The target was a lipoprotein from Prevotellaceae, possibly a single domain of it, with this sequence: MKKLLMILTCCMTLALTACHQDNDDYITLATIQLDGGSDVTIERVQAMAHITNLNTKHVVSTADFTGDQVQIELLRGAYQVSIEGVLSYTDQTGNKHIRSFRAVSDYVELVGTGTSKATINIIYLD

The starting binder was a nanobody, numbered sequentially along its chain: QVQLVESGGGLVQPGRSLRLSCAASGYTGSFRFMAWYRQAPGKQRELVASISRRGDADYADSVKGRFTISRDNGKNTVYLQMNSLKPEDTAVYYCNVPGRGYWGQGTQVTVSS

Predicted complex (target, then binder):
Amino acid sequence: MKKLLMILTCCMTLALTACHQDNDDYITLATIQLDGGSDVTIERVQAMAHITNLNTKHVVSTADFTGDQVQIELLRGAYQVSIEGVLSYTDQTGNKHIRSFRAVSDYVELVGTGTSKATINIIYLD
Amino acid sequence: QVQLVESGGGLVQPGRSLRLSCAASGYTGSFRFMAWYRQAPGKQRELVASISRRGDADYADSVKGRFTISRDNGKNTVYLQMNSLKPEDTAVYYCNVPGRGYWGQGTQVTVSS
């Protein structure tokens, strides 16, 4: 009787602890990809992404681009994304370019289980 | 210091399989997300697959149905099972912890007859 009660109490405590540790259910890995068009192969990006949750207004920032994309852990939700910086690409004739750019989306849904993806068009500033 | 070490690359014929492994050391917890990237000669590094700590996986369109990502949280290890390999899968494959700047050294996969 006492050992059974201890086991039942421990199981309820572990269940409550597991519920508090389930914040993984609210987190998505967002992949934000830049689109420079079909004739552009982006090679390097040096930019800052500002990612604003549209409900909480909390801003998360990252510069950790790999090629034309960045991955970041976010709460699942709706976001505004603003990216500004410089990028490099090689054109069809083999010439290299370094250009200032921005990429902005006023609304993206990042709500996927596990991962979420948004593609944002580049606007060159030079 | 966190280190990621990939293994399992090699030269194989088209249609064959390889299994890549990546072991993380120098970290006492489990990462929320782990990923595989690849870089073919003359191309940018591209995402292949990612997986959450709970096992939710996502794949690039070019590998869906052929590749399977998995992980062992107790060993801090992520795997990539690559089936039905094609010549266009030839690349250096990198293990990554997204958003943390942790990268492995890469392992070469070559698919050629």
């Amino acid at each position: 009787m006492k050992k059974l009660l201890m086991i039942l109490t421990c199981c309820m405590t572990l269940a409550l602890t597991a519920c508090h540790q389930d914040n993984d259910d609210y987190i998505t890995l967002a992949t934000i990809q830049l689109d420079g068009g079909s004739d552009v192969t982006i090679e390097r990006v040096q930019a800052m992404a500002h990612i604003t949750n549209l409900n909480t207004k909390h801003v998360v920032s990252t510069a950790d681009f790999t090629g034309d994309q960045v991955q970041i852990e976010l709460l699942r939700g709706a976001y505004q994304v603003s990216i500004e910086g410089v990028l490099s690409y090689t054109d069809q004739t083999g010439n290299k370019h370094i250009r200032s750019f921005r990429a902005v989306s006023d609304y993206v849904e990042l709500v996927g289980t596990g991962t979420s993806k948004a593609t944002i068009n580049i606007i060159y500033l030079d | 210091q966190v280190q990621l070490v990939e293994s399992g690359g090699g030269l194989v014929q088209p249609g064959r399989s390889l299994r890549l492994s990546c072991a993380a050391s120098g970290y006492t917890g489990s990462f929320r997300f782990m990923a595989w990237y690849r870089q073919a000669p003359g191309k940018q590094r591209e995402l292949v697959a990612s997986i959450s700590r709970r096992g939710d996986a996502d794949y690039a369109d070019s590998v869906k149905g052929r590749f399977t990502i998995s992980r062992d949280n107790g060993k801090n290890t992520v795997y990539l099972q690559m089936n039905s390999l094609k010549p266009e899968d030839t690349a250096v494959y990198y293990c990554n912890v997204p958003g943390r700047g942790y990268w492995g050294q890469g392992t070469q996969v070559t698919v050629s007859s």

Nothing here rests on measurement; every structure and every effect on binding was predicted.

Trial 1 gave the binder glutamine in place of Phe33 and asparagine in place of Asp58. Phe33, in CDR1, had rested against the target's Ile27, Thr28, Leu29, Glu73 and Gly114, while Asp58, in CDR2, had hydrogen-bonded to target Thr115. The mutations likely made the nanobody a far looser binder than the start, which remained the incumbent. No reliable pose emerged, but a flexible amide was plausibly a poor substitute for a broad nonpolar ring.

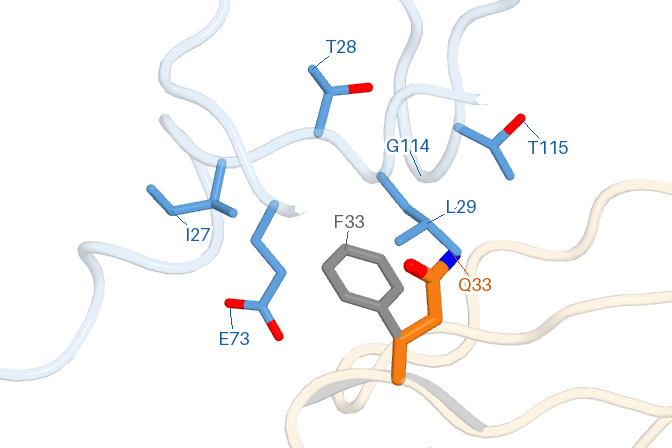
Glutamine in place of Phe33, overlaid on the earlier pose, with the old side chain gray, the new one orange and target residues, including Ile27, Leu29 and Glu73, blue. The close-ups each come from a single predicted structure, whose polar contacts are dashed; the text goes by what most predictions agree on, which may be fewer bonds.

Trial 2 put valine in place of Ser50 in CDR2 and lysine in place of Arg100 in CDR3. The serine had grazed target Leu29 and Thr115, and the arginine had lacked a steady partner. On evaluation, this binder was predicted to bind more strongly, and it became the incumbent, carrying both mutations forward. Valine kept the same faint contacts and lysine just reached target Glu73, while some packing by binder Phe33, Leu47 and Asp58 disappeared. Charge attraction may have helped, but the contacts did not clearly explain the gain.

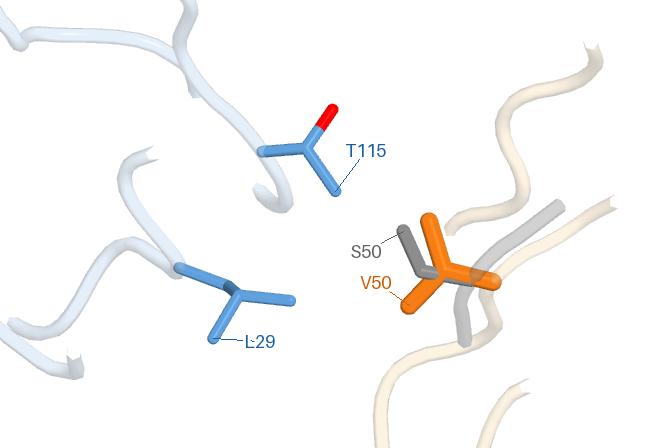
Valine in place of Ser50, beside target Leu29 and Thr115.

Trial 3 introduced tryptophan in place of Arg54 and asparagine in place of Gly99. The CDR2 arginine had touched target Asp24 and formed a salt bridge with Asp25; the CDR3 glycine had brushed target Gln71. These mutations in the binding region were predicted to disfavor binding strongly. Tryptophan still met Asp24, and asparagine lay against target Ile72 and Glu73. Losing the salt bridge was one likely cost, since a neutral ring cannot replace a positive charge.

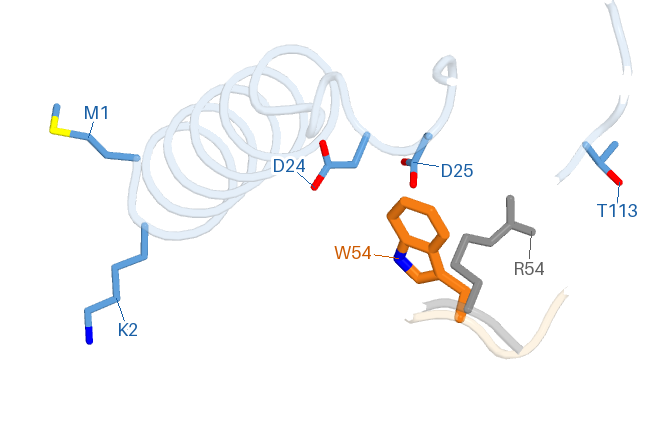
Tryptophan in place of Arg54, with target Asp24, Asp25 and Thr113.

Trial 4 changed CDR1, with tyrosine in place of both Arg32 and Phe33. The arginine had formed salt bridges with target Asp24 and Glu73, and the phenylalanine had covered the patch around target Leu29. As for this pair, the binder ended up with far worse predicted binding. Its placement was too uncertain to show contacts, though removing a charge between acidic residues and adding a hydroxyl to a closely fitted ring could each have hurt.

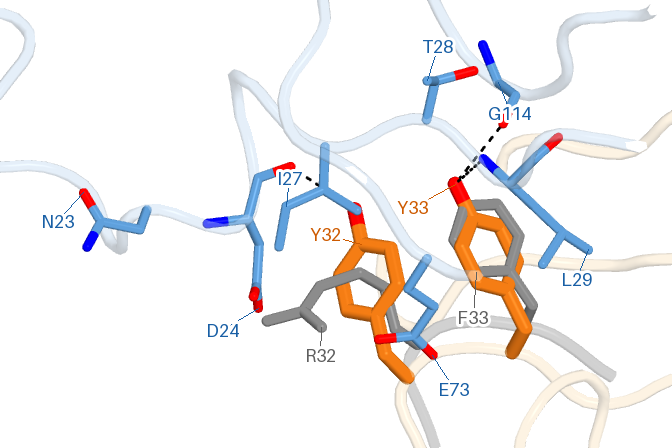
Tyrosines in place of Arg32 and Phe33, near target Asp24, Ile27, Leu29 and Glu73.

Trial 5 used arginine in place of both Asp56 and Gly99. The CDR2 aspartate had leaned on target Gly114, and the glycine had skimmed target Gln71. If these mutations were made, binding would probably be severely compromised. Arg56 met target Thr113 instead, and Arg99 pressed against target Ile72 and Glu73. Binder Arg45 and Pro98 lost their contacts with target Thr66 and Gln71, respectively, suggesting that the added bulk disturbed the wider fit.

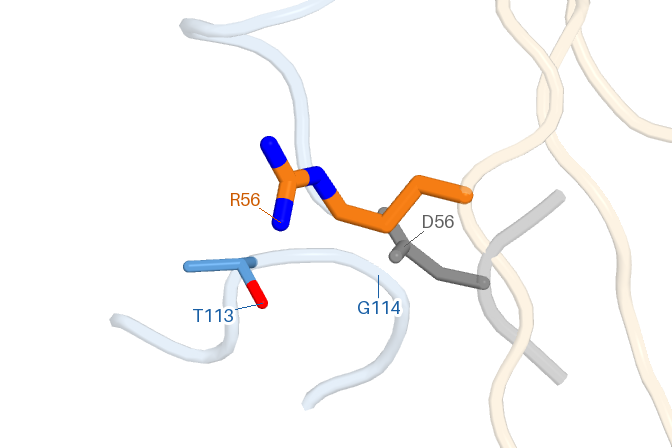
Arginine in place of Asp56, beside target Thr113 and Gly114.

Trial 6 tested tyrosine in place of Asp56 and leucine in place of Gly99, again replacing the neighbors of target Gly114 and Gln71. The pair likely produced a much looser binder than the incumbent. Tyrosine moved to target Thr113, and leucine spread across target Leu29, Gln71, Ile72 and Glu73, but binder Arg32, Arg45 and Pro98 all gave up packing. The new contacts seemed to come at the expense of established ones.

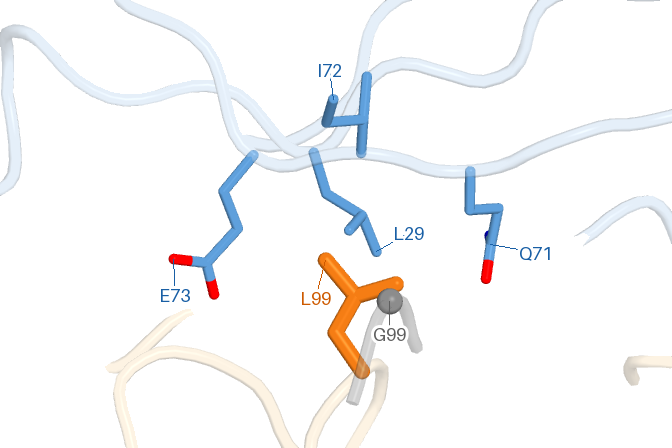
Leucine in place of Gly99, with target Leu29, Gln71, Ile72 and Glu73.

Trial 7 put serine back in place of Val50, with tyrosine in place of Lys100. Valine had lightly touched target Leu29 and Thr115, as lysine had target Glu73. When evaluated, this binder was expected to bind far more weakly than the incumbent. The new residues kept those marginal contacts, and binder Gln44 even gained hydrogen bonding to target Asp68. The contacts did not account for the loss.

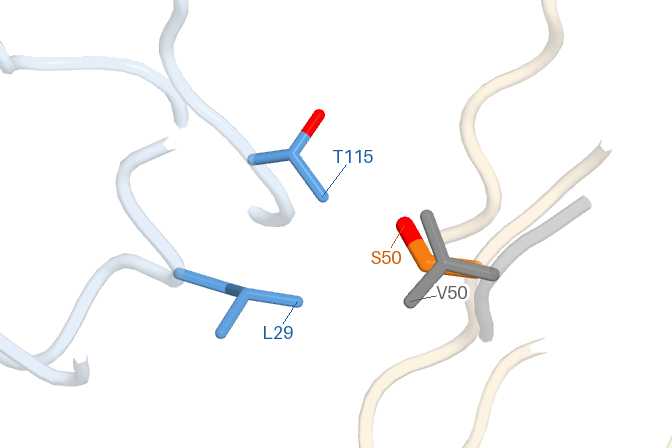
Serine in place of Val50, beside target Leu29 and Thr115.

Trial 8 placed aromatic rings in CDR2: phenylalanine in place of Val50 and tyrosine in place of Arg53. Valine had only skirted target Leu29 and Thr115, whereas arginine had formed a salt bridge with target Asp24. In the prediction, these interface mutations heavily disfavored binding. No dependable pose was found, so crowding at position 50 and the missing charge at position 53 remained only possible explanations.

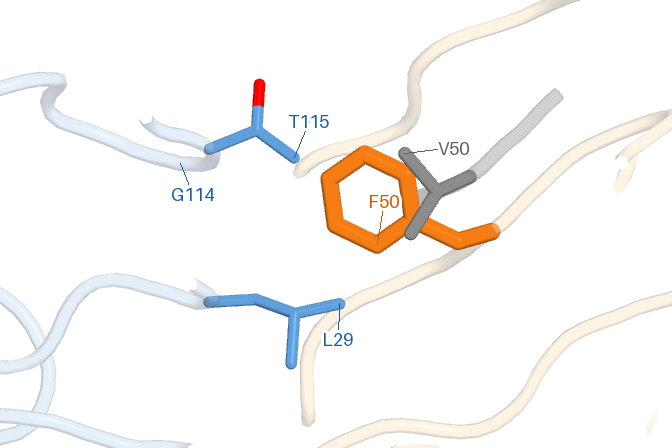
Phenylalanine in place of Val50, near target Leu29, Gly114 and Thr115.

Trial 9 brought threonine in place of Gly99 and arginine in place of Lys100, residues that had made glancing contact with target Gln71 and Glu73, respectively. With these mutations, the modelled binder ended up binding worse. Threonine touched target Ile72 and hydrogen-bonded to Glu73, while arginine found no lasting partner. Binder Arg32 and Pro98 lost some packing, which may have outweighed the new hydrogen bond.

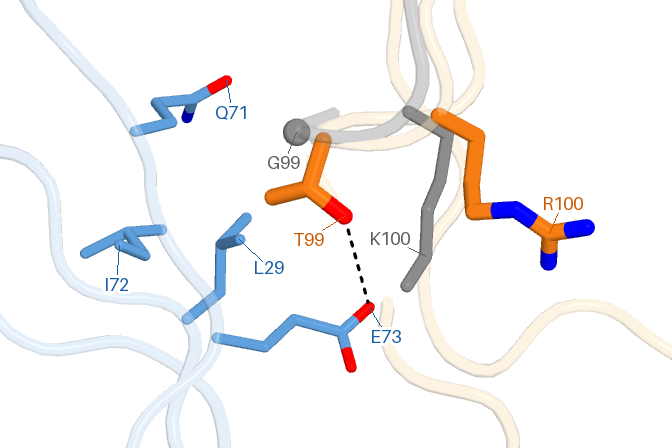
Threonine in place of Gly99 and arginine in place of Lys100, with target Gln71, Ile72 and Glu73.

Trial 10 introduced asparagine in place of Val50 and glutamate in place of Asp56. Valine had sat at the edge of target Leu29 and Thr115, and aspartate against target Gly114. If both mutations were made, binding would probably be improved, and both passed into the new incumbent. Asn50 settled against Leu29 and Thr115 and hydrogen-bonded to target Gln71, while Glu56 stayed on Gly114. Binder Phe33, Gln44 and Leu47 also gained packing. An amide that both filled space and found a polar partner offered a plausible reason, although its effect was not separated from the glutamate's.

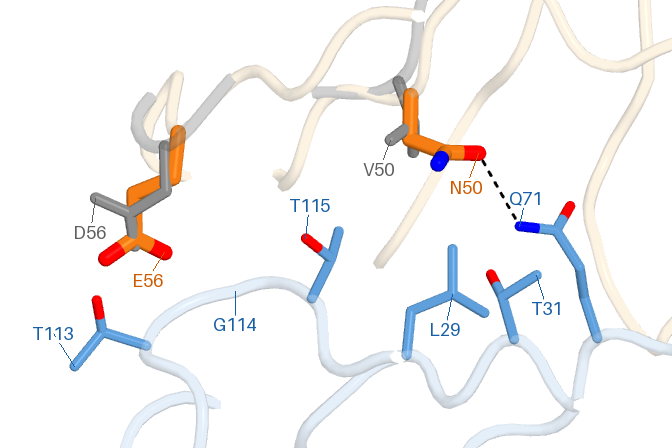
Asparagine in place of Val50 and glutamate in place of Asp56, with target Leu29, Gln71, Gly114 and Thr115.

Trial 11 tried serine in place of Asn50 and valine in place of Pro98. The asparagine had engaged target Leu29, Gln71 and Thr115, and the CDR3 proline had lain on Leu29 and Gln71. These mutations likely left the binder far looser than the incumbent. Valine kept the proline's partners, but serine made only faint contact and lost the hydrogen bond, and binder Trp103 left target Thr66. Serine was probably too short, and the loop may also have missed proline's rigidity.

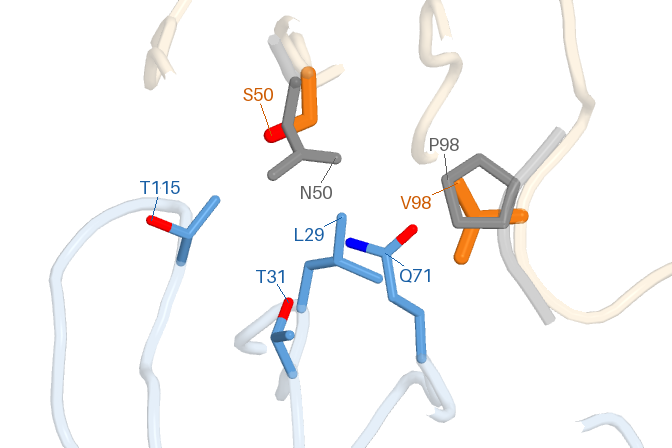
Serine in place of Asn50 and valine in place of Pro98, near target Leu29, Gln71 and Thr115.

Trial 12 put glutamine in place of Gly99 and phenylalanine in place of Gly101. Both CDR3 glycines had grazed target Asp64, and Gly99 also target Gln71. Evaluation predicted much weaker binding than the incumbent's. Glutamine met target Ile72 and Glu73, hydrogen-bonding to the latter's backbone, and phenylalanine covered Asp64, while binder Arg32 lost packing against target Asp24. The contacts explained little; perhaps the loop needed backbone angles that glycine adopts most easily.

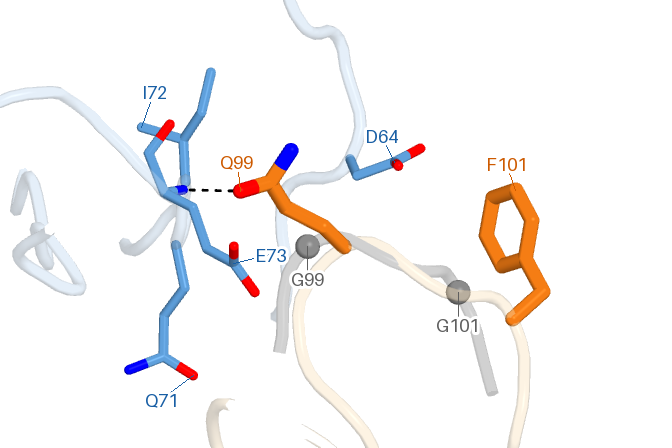
Glutamine in place of Gly99 and phenylalanine in place of Gly101, with target Asp64, Gln71, Ile72 and Glu73.

Trial 13 combined glutamine in place of Asn50 with tyrosine in place of Arg53. The old residues had supplied a hydrogen bond to target Gln71 and a salt bridge to target Asp24, respectively. This pair within the binding region was computed to disfavor binding greatly. Glutamine reproduced the asparagine's contacts, but tyrosine hardly reached Asp24, and binder Phe33, Gln44 and Leu47 lost packing. The missing salt bridge was a likely cause, though the longer amide might also have shifted the fit.

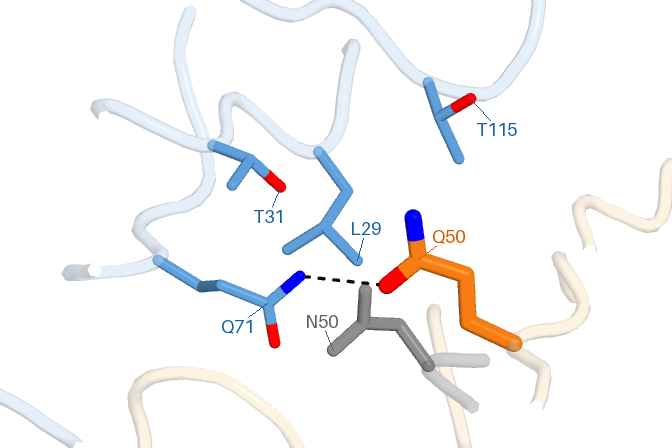
Glutamine in place of Asn50, beside target Leu29, Gln71 and Thr115.

Trial 14 used tryptophan in place of Phe33 and serine in place of Asn96. The phenylalanine had spanned target Ile27, Thr28, Leu29, Glu73 and Gly114, and the CDR3 asparagine had brushed target Gln71. As for these mutations, the binder came out binding worse in the prediction. Tryptophan covered the same patch and serine made no stable contact, while binder Asn50 lost its hold on Leu29 and Gln71. Either the larger ring or the smaller residue at position 96 could have unsettled it.

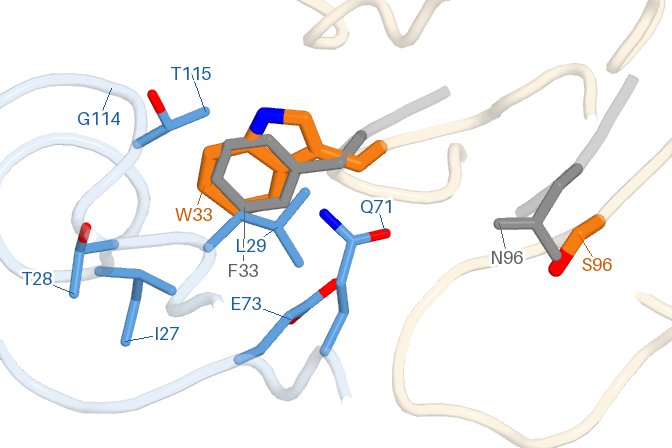
Tryptophan in place of Phe33 and serine in place of Asn96, near target Ile27, Leu29, Gln71 and Glu73.

Trial 15 put valine in place of both Arg54 and Gly99. The arginine had paired with target Asp25, and the glycine had skimmed target Asp64 and Gln71. Were these mutations made, binding would probably be badly compromised. Val54 had no steady partner, Val99 pressed on target Ile72 and Glu73, and binder Leu47 and Asn50 lost their links to Gln71. Lost charge pairing and a crowded CDR3 may both have contributed.

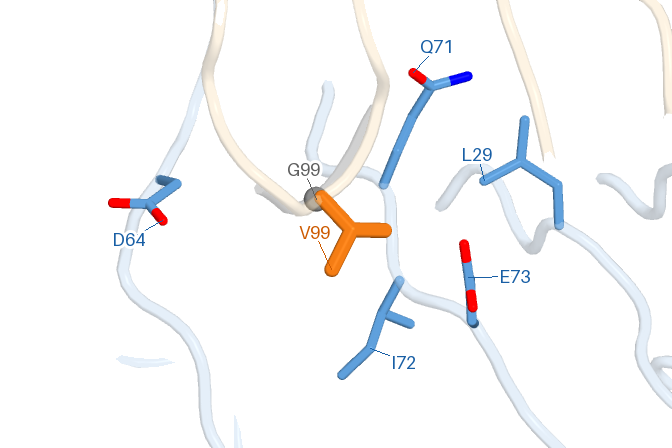
Valine in place of Gly99, with target Asp64, Gln71, Ile72 and Glu73.

Trial 16 tested glutamine in place of Phe33 and aspartate in place of Asn50. Both old residues had rested on target Leu29, with the asparagine also bonded to target Gln71. The mutations likely made a far looser binder than the incumbent, and the variant could not be positioned with confidence. Removing the ring presumably cost nonpolar contact, and an added negative charge may have suited this acidic surface poorly.

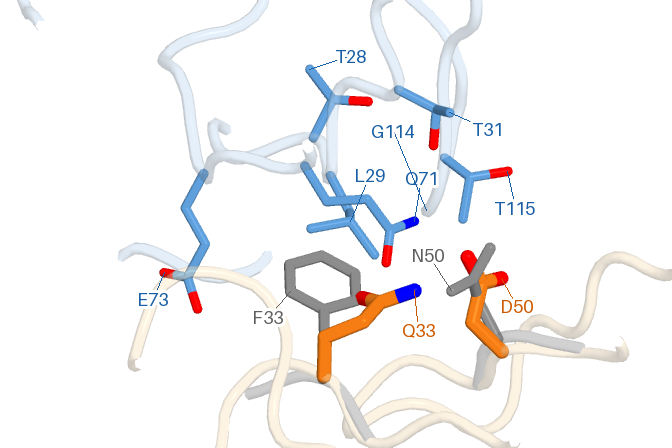
Glutamine in place of Phe33 and aspartate in place of Asn50, overlaid on the earlier pose, with target Leu29, Gln71, Glu73 and Thr115.

Trial 17 introduced aspartate in place of Glu56 and tyrosine in place of Lys100. Glutamate had lain against target Gly114, and lysine had just reached target Glu73. Once evaluated, this binder was predicted to bind more weakly than the incumbent. The contacts were unchanged and gave no explanation, although the lysine's positive charge could have attracted Glu73 without a close salt bridge.

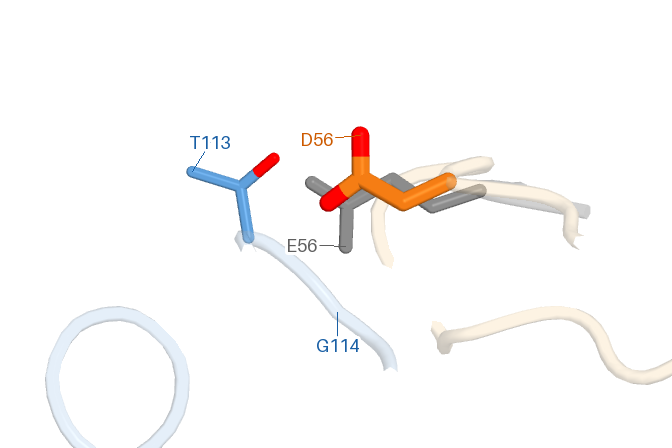
Aspartate in place of Glu56, beside target Thr113 and Gly114.

Trial 18 paired tyrosine in place of Phe33 with leucine in place of Asn50. The ring had covered target Ile27, Thr28, Leu29, Glu73 and Gly114, and the amide had engaged target Leu29, Gln71 and Thr115. With this pair at the interface, predicted binding was strongly disfavored. Tyrosine hydrogen-bonded to the backbone of Leu29 and Gly114 but left Ile27 and Thr28, and leucine retained only Leu29. Binder Gln44, Leu47 and Glu56 also lost packing. Accommodating the hydroxyl may have displaced the ring, and leucine's side chain could not hydrogen-bond to Gln71.

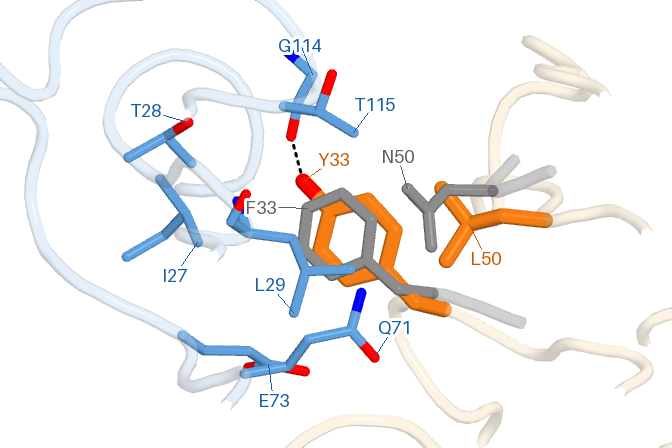
Tyrosine in place of Phe33 and leucine in place of Asn50, with target Ile27, Thr28, Leu29, Gln71 and Gly114.

Trial 19 put leucine in place of Glu56 and tryptophan in place of Lys100, replacing a contact with target Gly114 and a slight one with target Glu73. As for this combination, the binder was expected to end up binding far worse. Leucine shifted to target Thr113, and tryptophan only grazed Glu73. Both mutations exchanged a charge for a hydrophobic group, apparently with little new packing in return.

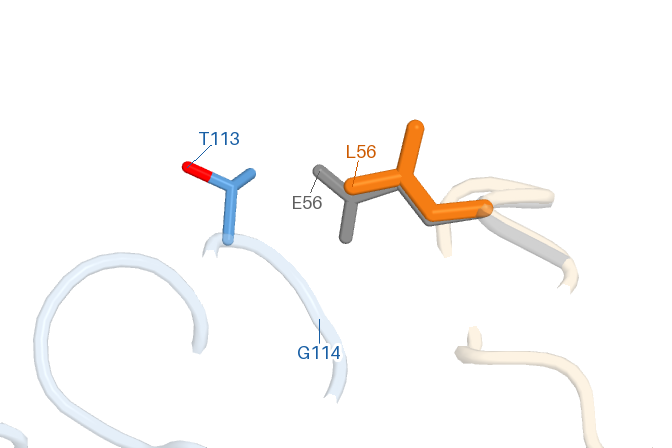
Leucine in place of Glu56, beside target Thr113 and Gly114.

The best design overall was the incumbent from trial 10, with asparagine in place of Ser50, glutamate in place of Asp56 and lysine in place of Arg100. It was predicted to bind far better than the start, and its interface was modelled with confidence. Its sequence was: QVQLVESGGGLVQPGRSLRLSCAASGYTGSFRFMAWYRQAPGKQRELVANISRRGEADYADSVKGRFTISRDNGKNTVYLQMNSLKPEDTAVYYCNVPGKGYWGQGTQVTVSS

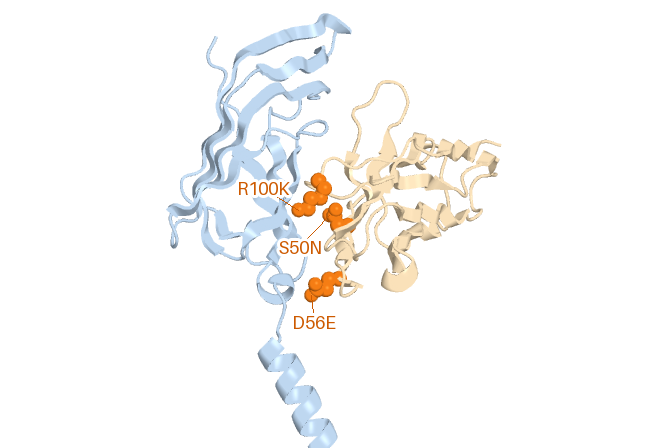
The whole final complex, with the target pale blue, the binder pale orange and the side chains that differ from the start as orange spheres.

Against this target, the predictions favored phenylalanine at binder position 33, covering the patch around target Leu29, and asparagine at position 50, fitting against target Leu29 and Thr115 while hydrogen-bonding to Gln71. They favored arginines at binder positions 32, 53 and 54 to pair with the target's acidic Asp24, Asp25 and Glu73. Binder Pro98 lay on target Leu29 and Gln71, and binder Glu56 and Asp58 on target Gly114 and Thr115, with Lys100 at the binder's fringe. The framework took part too: Tyr37, Gln44, Arg45, Leu47 and Trp103, none of them mutated, met the target stretch from Thr66 to Gln71.

The predictions went against removing those arginines, replacing Phe33 even with another aromatic residue, and exchanging Asn50 for a shorter, longer, acidic or nonpolar side chain. They also disfavored hydrophobic or positive residues at position 56, aromatic ones at position 100, and every replacement tried for Gly99, despite the contacts those replacements added. Because mutations always came in pairs, each single-position preference remained an inference. Overall, the favored designs kept the charge pairs and the CDR3 glycines and changed side-chain size only modestly.